Binding a strand-and-loop surface of a cyclic nucleotide-binding domain-containing protein

The surface covered by this binder is made of strands and neighbouring loops, with aromatic and aliphatic side chains set among charged ones. It belongs to a cyclic nucleotide-binding domain-containing protein, and the binder is a helical miniprotein of 91 residues. Every structure and binding effect described here comes from computation rather than measurement.

Target sequence: MHYQVININENLSQLSELWSPKVVGEINDFQFKLVKIAGDFIWHEHQGADKVFIVLEGEMFIAFRDGQVKISKGEMFIVPGGAEQKPFAEKECHIMLVEPKGAVNSGGTESE

Starting binder: SEAERRVLDALEAMVKIAERRTGGKLSFTQMMQLASPLIKAQEARMTFDEFLDYAEKKADPVLYKILKKYADEHRKAFYKHLGYDGYSVEQ

The two are predicted to dock like this:
Amino acid sequence: MHYQVININENLSQLSELWSPKVVGEINDFQFKLVKIAGDFIWHEHQGADKVFIVLEGEMFIAFRDGQVKISKGEMFIVPGGAEQKPFAEKECHIMLVEPKGAVNSGGTESE
Amino acid sequence: SEAERRVLDALEAMVKIAERRTGGKLSFTQMMQLASPLIKAQEARMTFDEFLDYAEKKADPVLYKILKKYADEHRKAFYKHLGYDGYSVEQ
């Protein structure tokens, strides 16, 4: 058995492209991904498990049909599976995403 | 900006093609893995084939297989929405 510390800042420094998630860890069925975002995204809906947004630097928003949330540095927000949403950031924002591997219809790397 | 809007329009169209053809929903990660290559394609004025090669390196294997299996539809959406010289030459 060997133990390894994952340095978030080192992994973030390796990201040069916006909207380009990098898997930095896995626990059971969950993946931890780092991504830099800026600007608007599209309205979208997905089926499957909940996902977590954790803001590491800057701030972001997620619009829903019936409201909107702001997520600032040091905060996290859990998006329920199936919610239609539009993530956006006015300036570059660094986040961690936590979601299960192989979400149904999400990439064909399903648990089967 | 106009460039950003074109990328978002292309992304939306290509996501809809993928979801219609597979009967499923793409994950947020898969949508980002499509968006990032589209941004690069617009910046570098890639052809669709160059875009596919770049996407193979960036997207998960299943998203890439979807793009390739339904390449004719994705190609049309790519050029329609990005709207640069490559579309004119391709036709």

The binder's first helix lies against target D40, F41 and I42. Its second runs from target H44 past W19 toward E17, which the third helix also reaches. Each candidate is made from, and compared with, the best design so far, called the template.

The first candidate is E12A+K25R+S27G+M31L. Binder E12 grazes target I42, loop residues K25 and S27 meet target Q47 and H46, the latter faintly, and M31 rests on target F41 and H44. The combination is predicted to be very harmful. No reliable binding arrangement emerges, so the contacts cannot identify a cause.

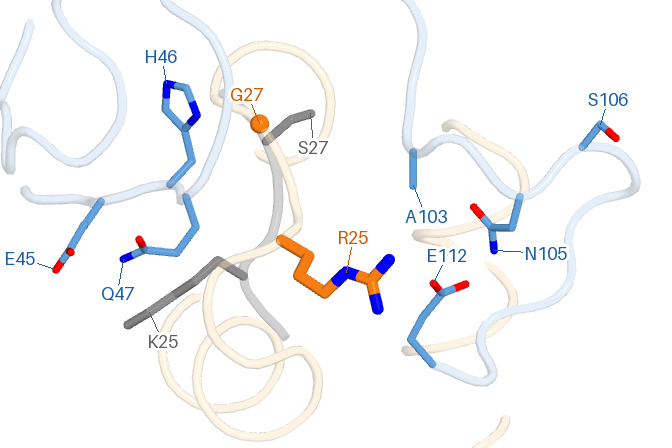
K25R and S27G near target E45, H46 and Q47, with old side chains in gray, new ones in orange and target residues in blue. Only one of the repeated predictions is pictured each time, with dashes for its possible hydrogen bonds; a bond that most other predictions lack is treated as absent in the text.

E19S+A35I changes a first-helix glutamate with no lasting target contact and a second-helix alanine that skims target W19 and F41. This pair is also predicted to be very harmful, leaving the binder's placement uncertain. A branched isoleucine may fit poorly beside the rings, although its effect is not isolated.

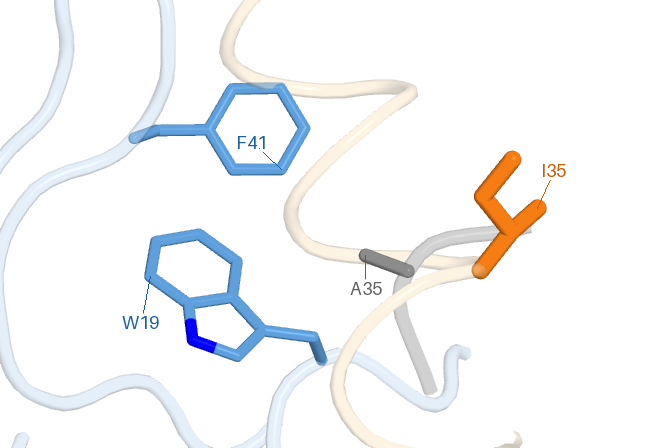
A35I laid onto the template's pose, beside target W19 and F41.

In F28E+T29I, the original phenylalanine sits among target F41, H44, K51, F53, P87 and L97, while the threonine hydrogen-bonds to target K33 and E99. The predicted effect is harmful, and the complex becomes ill-defined. Burying a carboxylate in a largely nonpolar pocket is probably costly, and isoleucine cannot make threonine's side-chain hydrogen bonds.

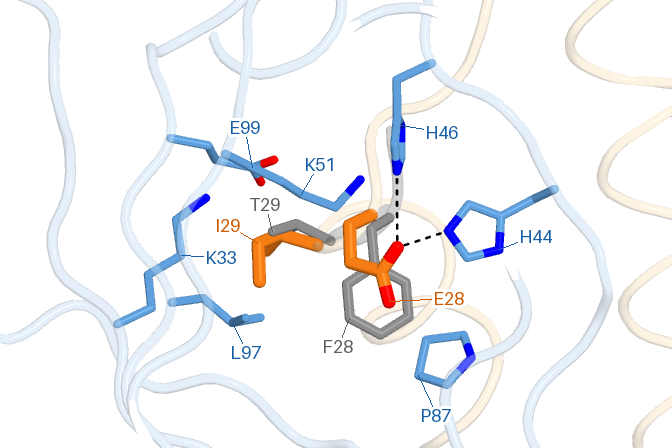
F28E and T29I with target K33, H44, K51, L97 and E99.

E12S+M31G shortens the glutamate that brushes target I42 and removes the side chain lying on target F41 and H44. These mutations are predicted to be harmful, with no dependable pose. Glycine may both leave a gap at the interface and loosen the second helix.

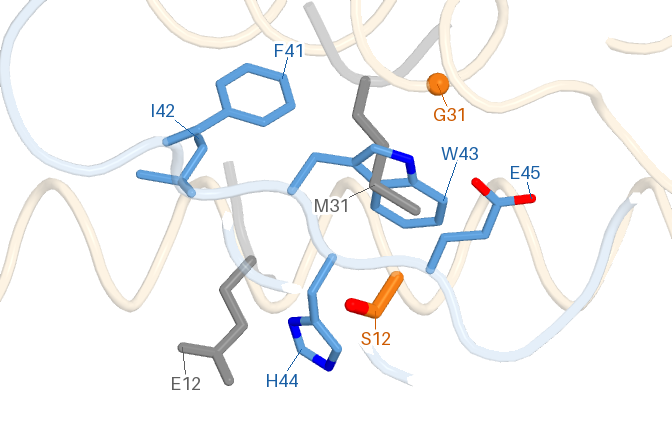
M31G and E12S beside target F41, I42 and H44.

L8R+V15L alters the first helix, where L8 lies across target D40, F41 and I42, and V15 just reaches I42. The pair is predicted to be harmless but no real gain, so the template stays. Binder R8 keeps D40 and I42 without F41, and L15 remains marginal. Arginine's long hydrocarbon stem may partly stand in for leucine.

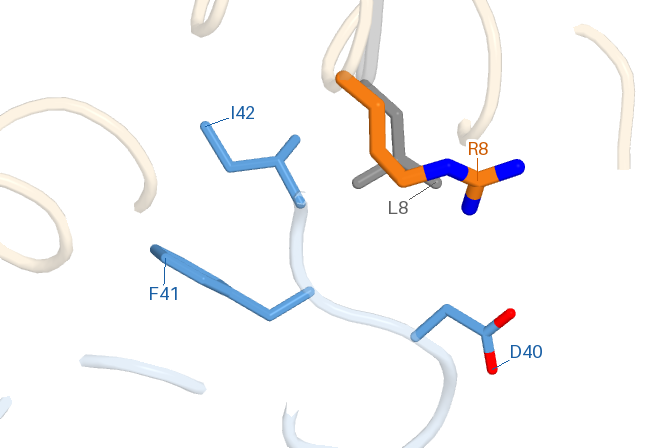
L8R beside target D40, F41 and I42.

V7L+A35N replaces a first-helix valine that has no steady partner on the target, along with the alanine skimming target W19 and F41. Predicted to be very helpful, this candidate becomes the template. Binder L7 still makes no steady contact, but N35 settles against both rings, and binder S36 gains contact with W19. The contacts point to N35, whose flat amide may suit aromatic surfaces, though neither mutation is tested alone.

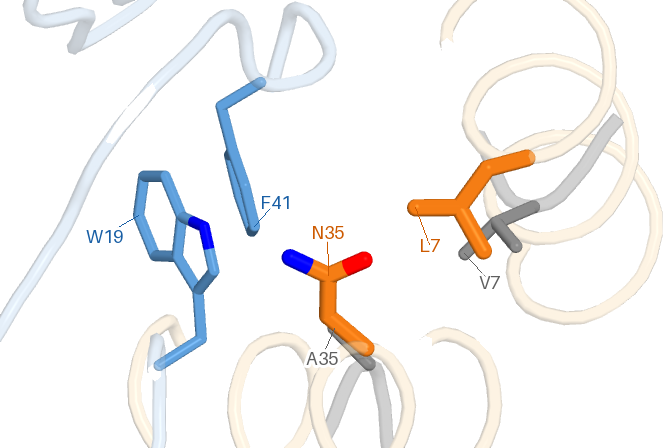
A35N and V7L, shown with target W19 and F41.

L8V+M31L trims the leucine on target D40, F41 and I42 and exchanges the methionine on target F41 and H44. The change is predicted to be helpful, and both mutations are carried forward. V8 gives up I42, while L31 adds it. Binder M32 trades target F41 for L97, binder F28 loses target W19, and binder E4 loses a hydrogen bond to the backbone of target D40. The benefit may lie in redistributed packing. M31L also appeared in the first candidate, so its company evidently matters.

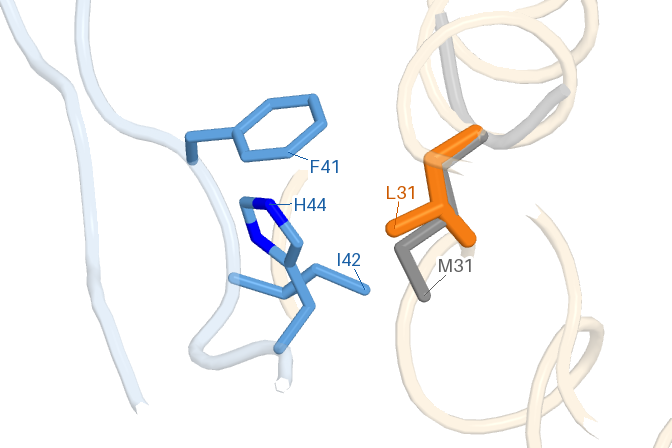
M31L against target F41, I42 and H44.

S36H+K40H lies further along the second helix. S36 hydrogen-bonds to the backbone of target L18 and touches W19, while K40 rests against target E17. The two histidines are predicted to be harmful. H36 keeps serine's contacts and adds target S20 and a hydrogen bond to E17, but H40 scarcely reaches E17 and binder Y54 loses its bond to it. Elsewhere, binder M32 gains target V35 and binder V8 loses target F41. The new contacts may not repay the disturbance around E17.

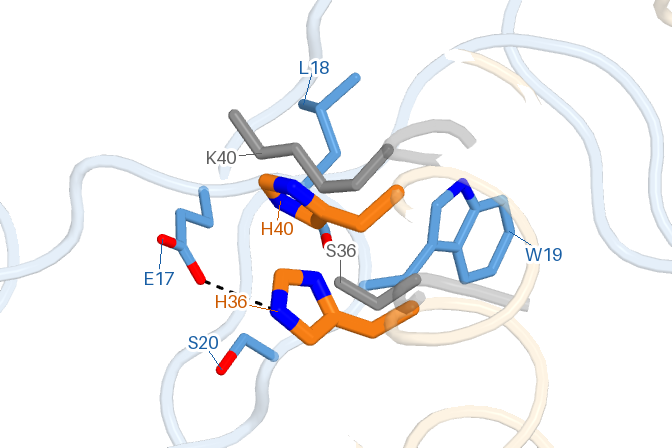
S36H and K40H along target E17, L18, W19 and S20.

K25Y+I39F puts aromatic rings in place of the loop lysine on target Q47 and a second-helix isoleucine on target W19. The prediction is that this is very harmful. Y25 still meets Q47, but F39 finds no stable partner and the binder shifts, separating its V15 from target I42 and its K40 from target E17. Phenylalanine may be the wrong shape for the space beside W19.

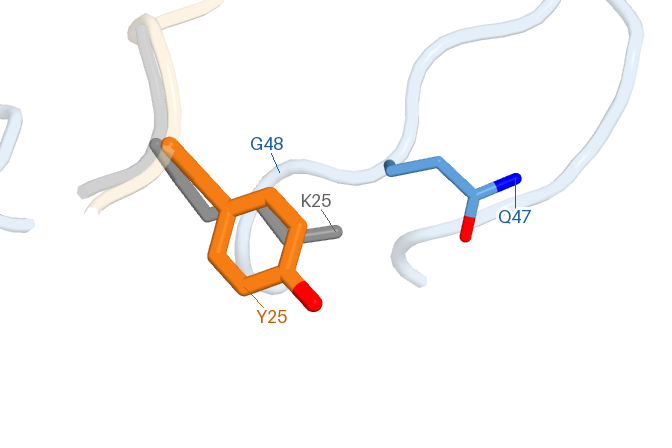
K25Y near target Q47 and G48, with the previous binder laid onto the new pose.

L11A+L31M+N35L+K68R involves three neighbours of target F41: L11 also touches target I42, L31 touches I42 and H44, and N35 touches W19. K68, in the fourth helix, has no regular target contact. Together the mutations are predicted to be very harmful. M31 and L35 retain their partners, but A11 only grazes I42, and binder I39 loses W19. Binder V8 and E12 gain I42, and M32 regains F41. Lost bulk at position 11 and the lost amide at 35 are both plausible causes.

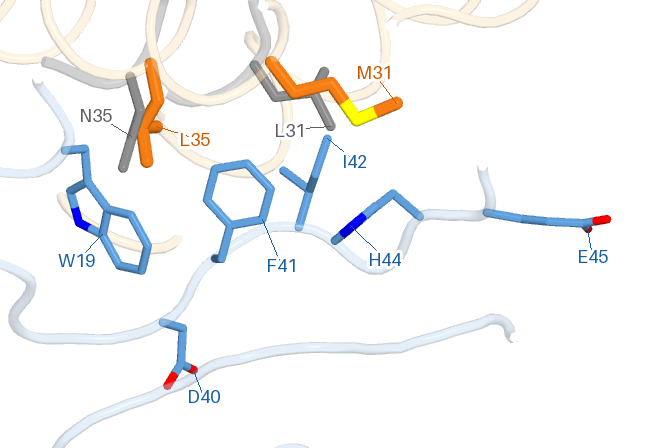
L31M and N35L with target W19, F41, I42 and H44.

K25R+S36V+K40L+K58M changes the lysine on target Q47, the serine bonded to the backbone of target L18, and two lysines at target E17, of which third-helix K58 forms a salt bridge. This set is predicted to be very harmful and gives no trustworthy pose. Nonpolar replacements probably deprive that target loop of polar partners.

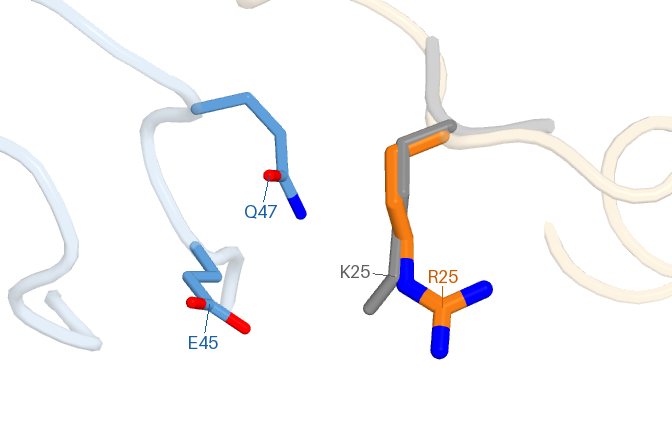
K25R laid onto the template's pose, near target E45 and Q47.

In E4N+L11P+K25I+L31R, E4 starts at the fringe of target G39 and D40, K25 on target Q47, and both leucines on target F41 and I42. A very harmful effect is predicted, and the binder cannot be placed with confidence. Proline may disrupt the first helix, while arginine brings charge into a nonpolar contact.

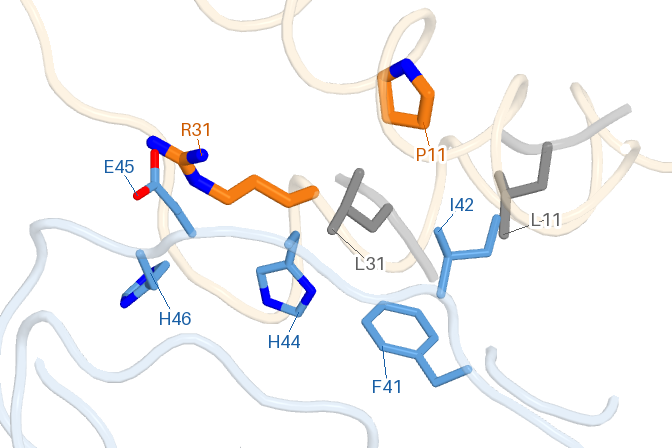
L31R and L11P near target F41, I42 and H44.

E4L+E12D+S36M+K40L alters two glutamates that lightly touch the target's G39 to I42 loop, together with S36 at target L18 and W19 and K40 at target E17. It too is predicted to be very harmful, with no settled complex. As in the other candidates that change both S36 and K40, disturbed polar pairing is a possible reason.

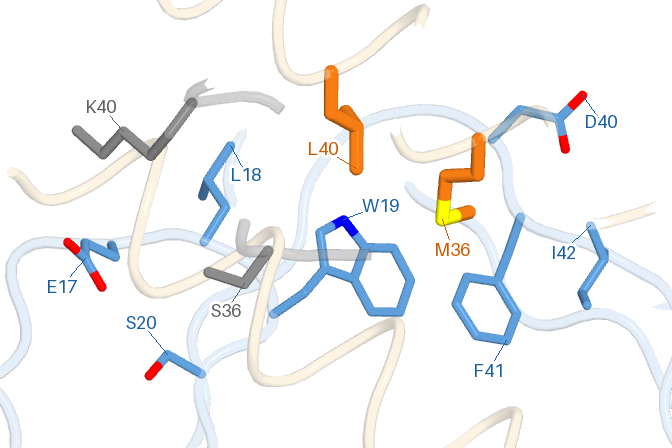
S36M and K40L laid onto the template's pose, beside target E17, L18, W19 and S20.

E4N+M32K pairs a mutation at the edge of target G39 and D40 with replacement of the methionine lying on target W19, P21 and L97. The pair is predicted to be very harmful. No clear binding mode remains, plausibly because lysine, though similar to methionine in length, carries a charge into hydrophobic surroundings.

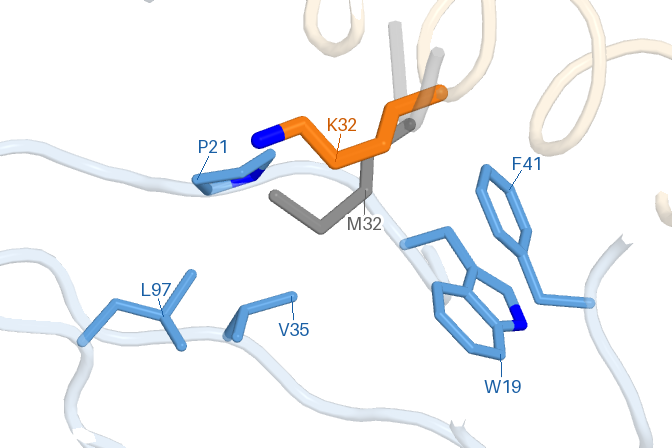
M32K among target W19, P21, V35, F41 and L97.

In E4Q+L11H+T29D+E90N, E4 brushes target G39 and D40, L11 covers target F41 and I42, T29 hydrogen-bonds to target K33 and E99, and loop residue E90 has no persistent contact. The combination is predicted to be helpful and becomes the template. Q4 remains peripheral, N90 stays unengaged, and H11 keeps leucine's partners. D29 forms a salt bridge with K33, though it lies near the like charge of E99. Binder M32 gains target V35 and F41, while binder V8 loses F41. The ion pair and fuller methionine packing may outweigh the repulsion, but no single mutation can be credited.

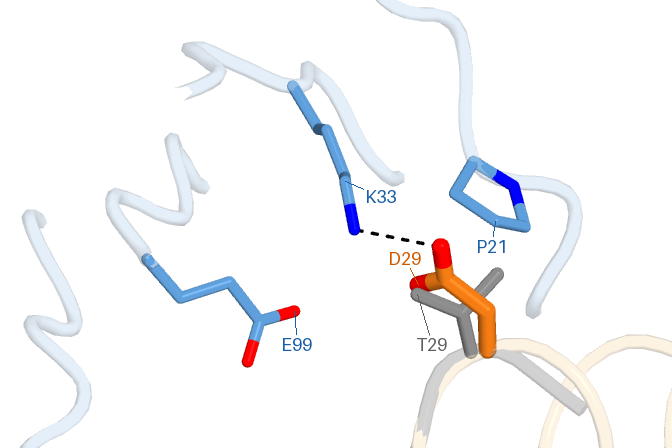
T29D with target P21, K33 and E99.

Q4N+V15L+M32W+I39T changes the glutamine bordering target G39 and D40, the valine on target I42, the isoleucine on target W19, and the methionine now surrounded by target W19, P21, V35, F41 and L97. These mutations are predicted to be very harmful, and the pose is unresolved. Tryptophan may overfill the methionine's site, while threonine offers W19 less nonpolar surface.

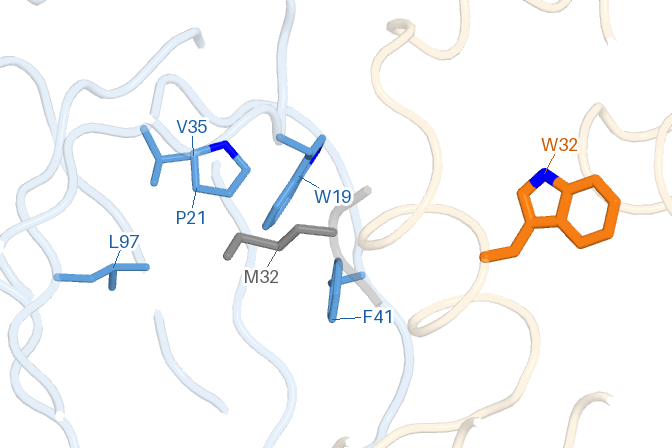
M32W laid onto the template's pose, among target W19, P21, V35, F41 and L97.

Q4K+E12K+M32Q+Q33K replaces the same methionine, its binder neighbour Q33 on target P21, and two residues grazing the target's G39 to I42 loop. The predicted result is very harmful, without a reliable placement. Glutamine may be too polar for position 32, and the added positive charge could also contribute.

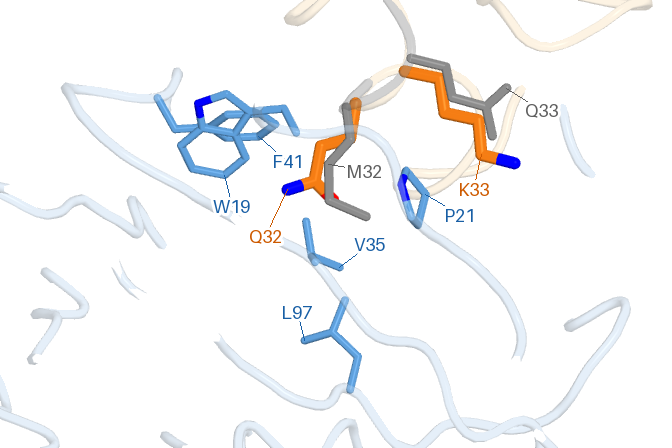
Binder M32Q and Q33K laid onto the template's pose, near target W19, P21, V35 and L97.

V8Y+F28H enlarges the valine on target D40 and exchanges the phenyl ring held among target F41, H44, K51, F53, P87 and L97. This candidate is predicted to be very harmful and yields no well-defined complex. The smaller, more polar histidine may fill the pocket poorly, although tyrosine could share the blame.

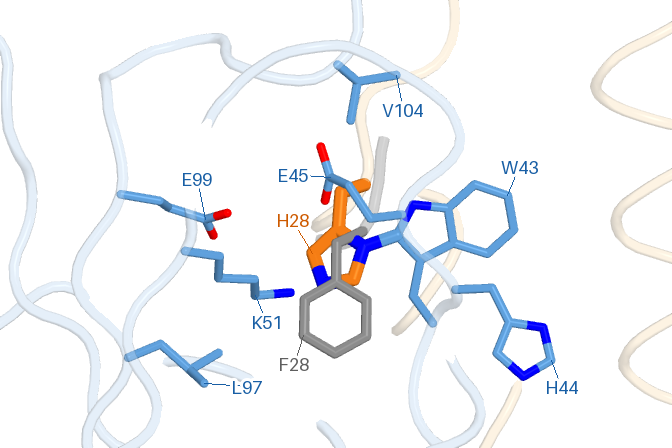
F28H near target H44, K51, L97 and E99.

The best design overall carries E4Q+V7L+L8V+L11H+T29D+M31L+A35N+E90N. It is predicted to be far better than the starting binder, and its interface is modelled with confidence.

Final binder: SEAQRRLVDAHEAMVKIAERRTGGKLSFDQLMQLNSPLIKAQEARMTFDEFLDYAEKKADPVLYKILKKYADEHRKAFYKHLGYDGYSVNQ

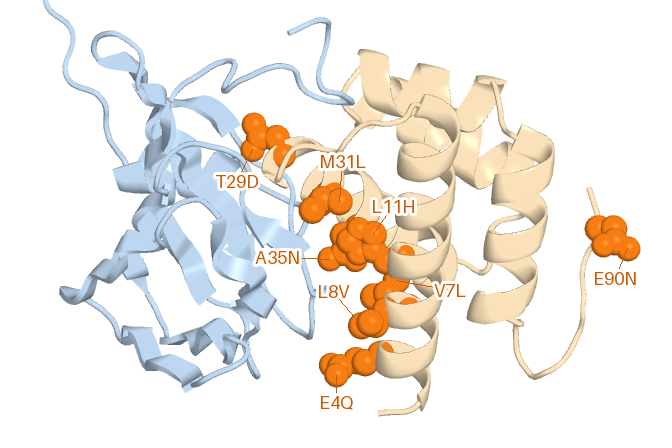
The whole final complex, with the target in pale blue, the binder in pale orange and side chains that differ from the start as orange spheres.

The predictions favor a second helix with a nonpolar centre: phenylalanine at binder position 28 for the pocket around target F53, P87 and L97, leucine at 31 against target F41 and H44, and flexible methionine at 32 between target W19, V35 and L97. Further along, asparagine at 35 and isoleucine at 39 suit W19. On the first helix, position 11 appears to need enough bulk to cover target F41 and I42, which leucine or histidine supplies, while position 8 is more tolerant.

Around this centre, the predictions favor polar partners: binder D29 for target K33, binder S36 for the backbone of target L18, and binder K40, Y54 and K58 for target E17. Because the mutations come in groups, each preference is an inference. With that caution, the predictions argue against charged or polar residues at 28 and 32, oversized rings at 32 and 39, branched hydrocarbons at 35, glycine or proline at helical contact positions, and replacing S36 and K40 together.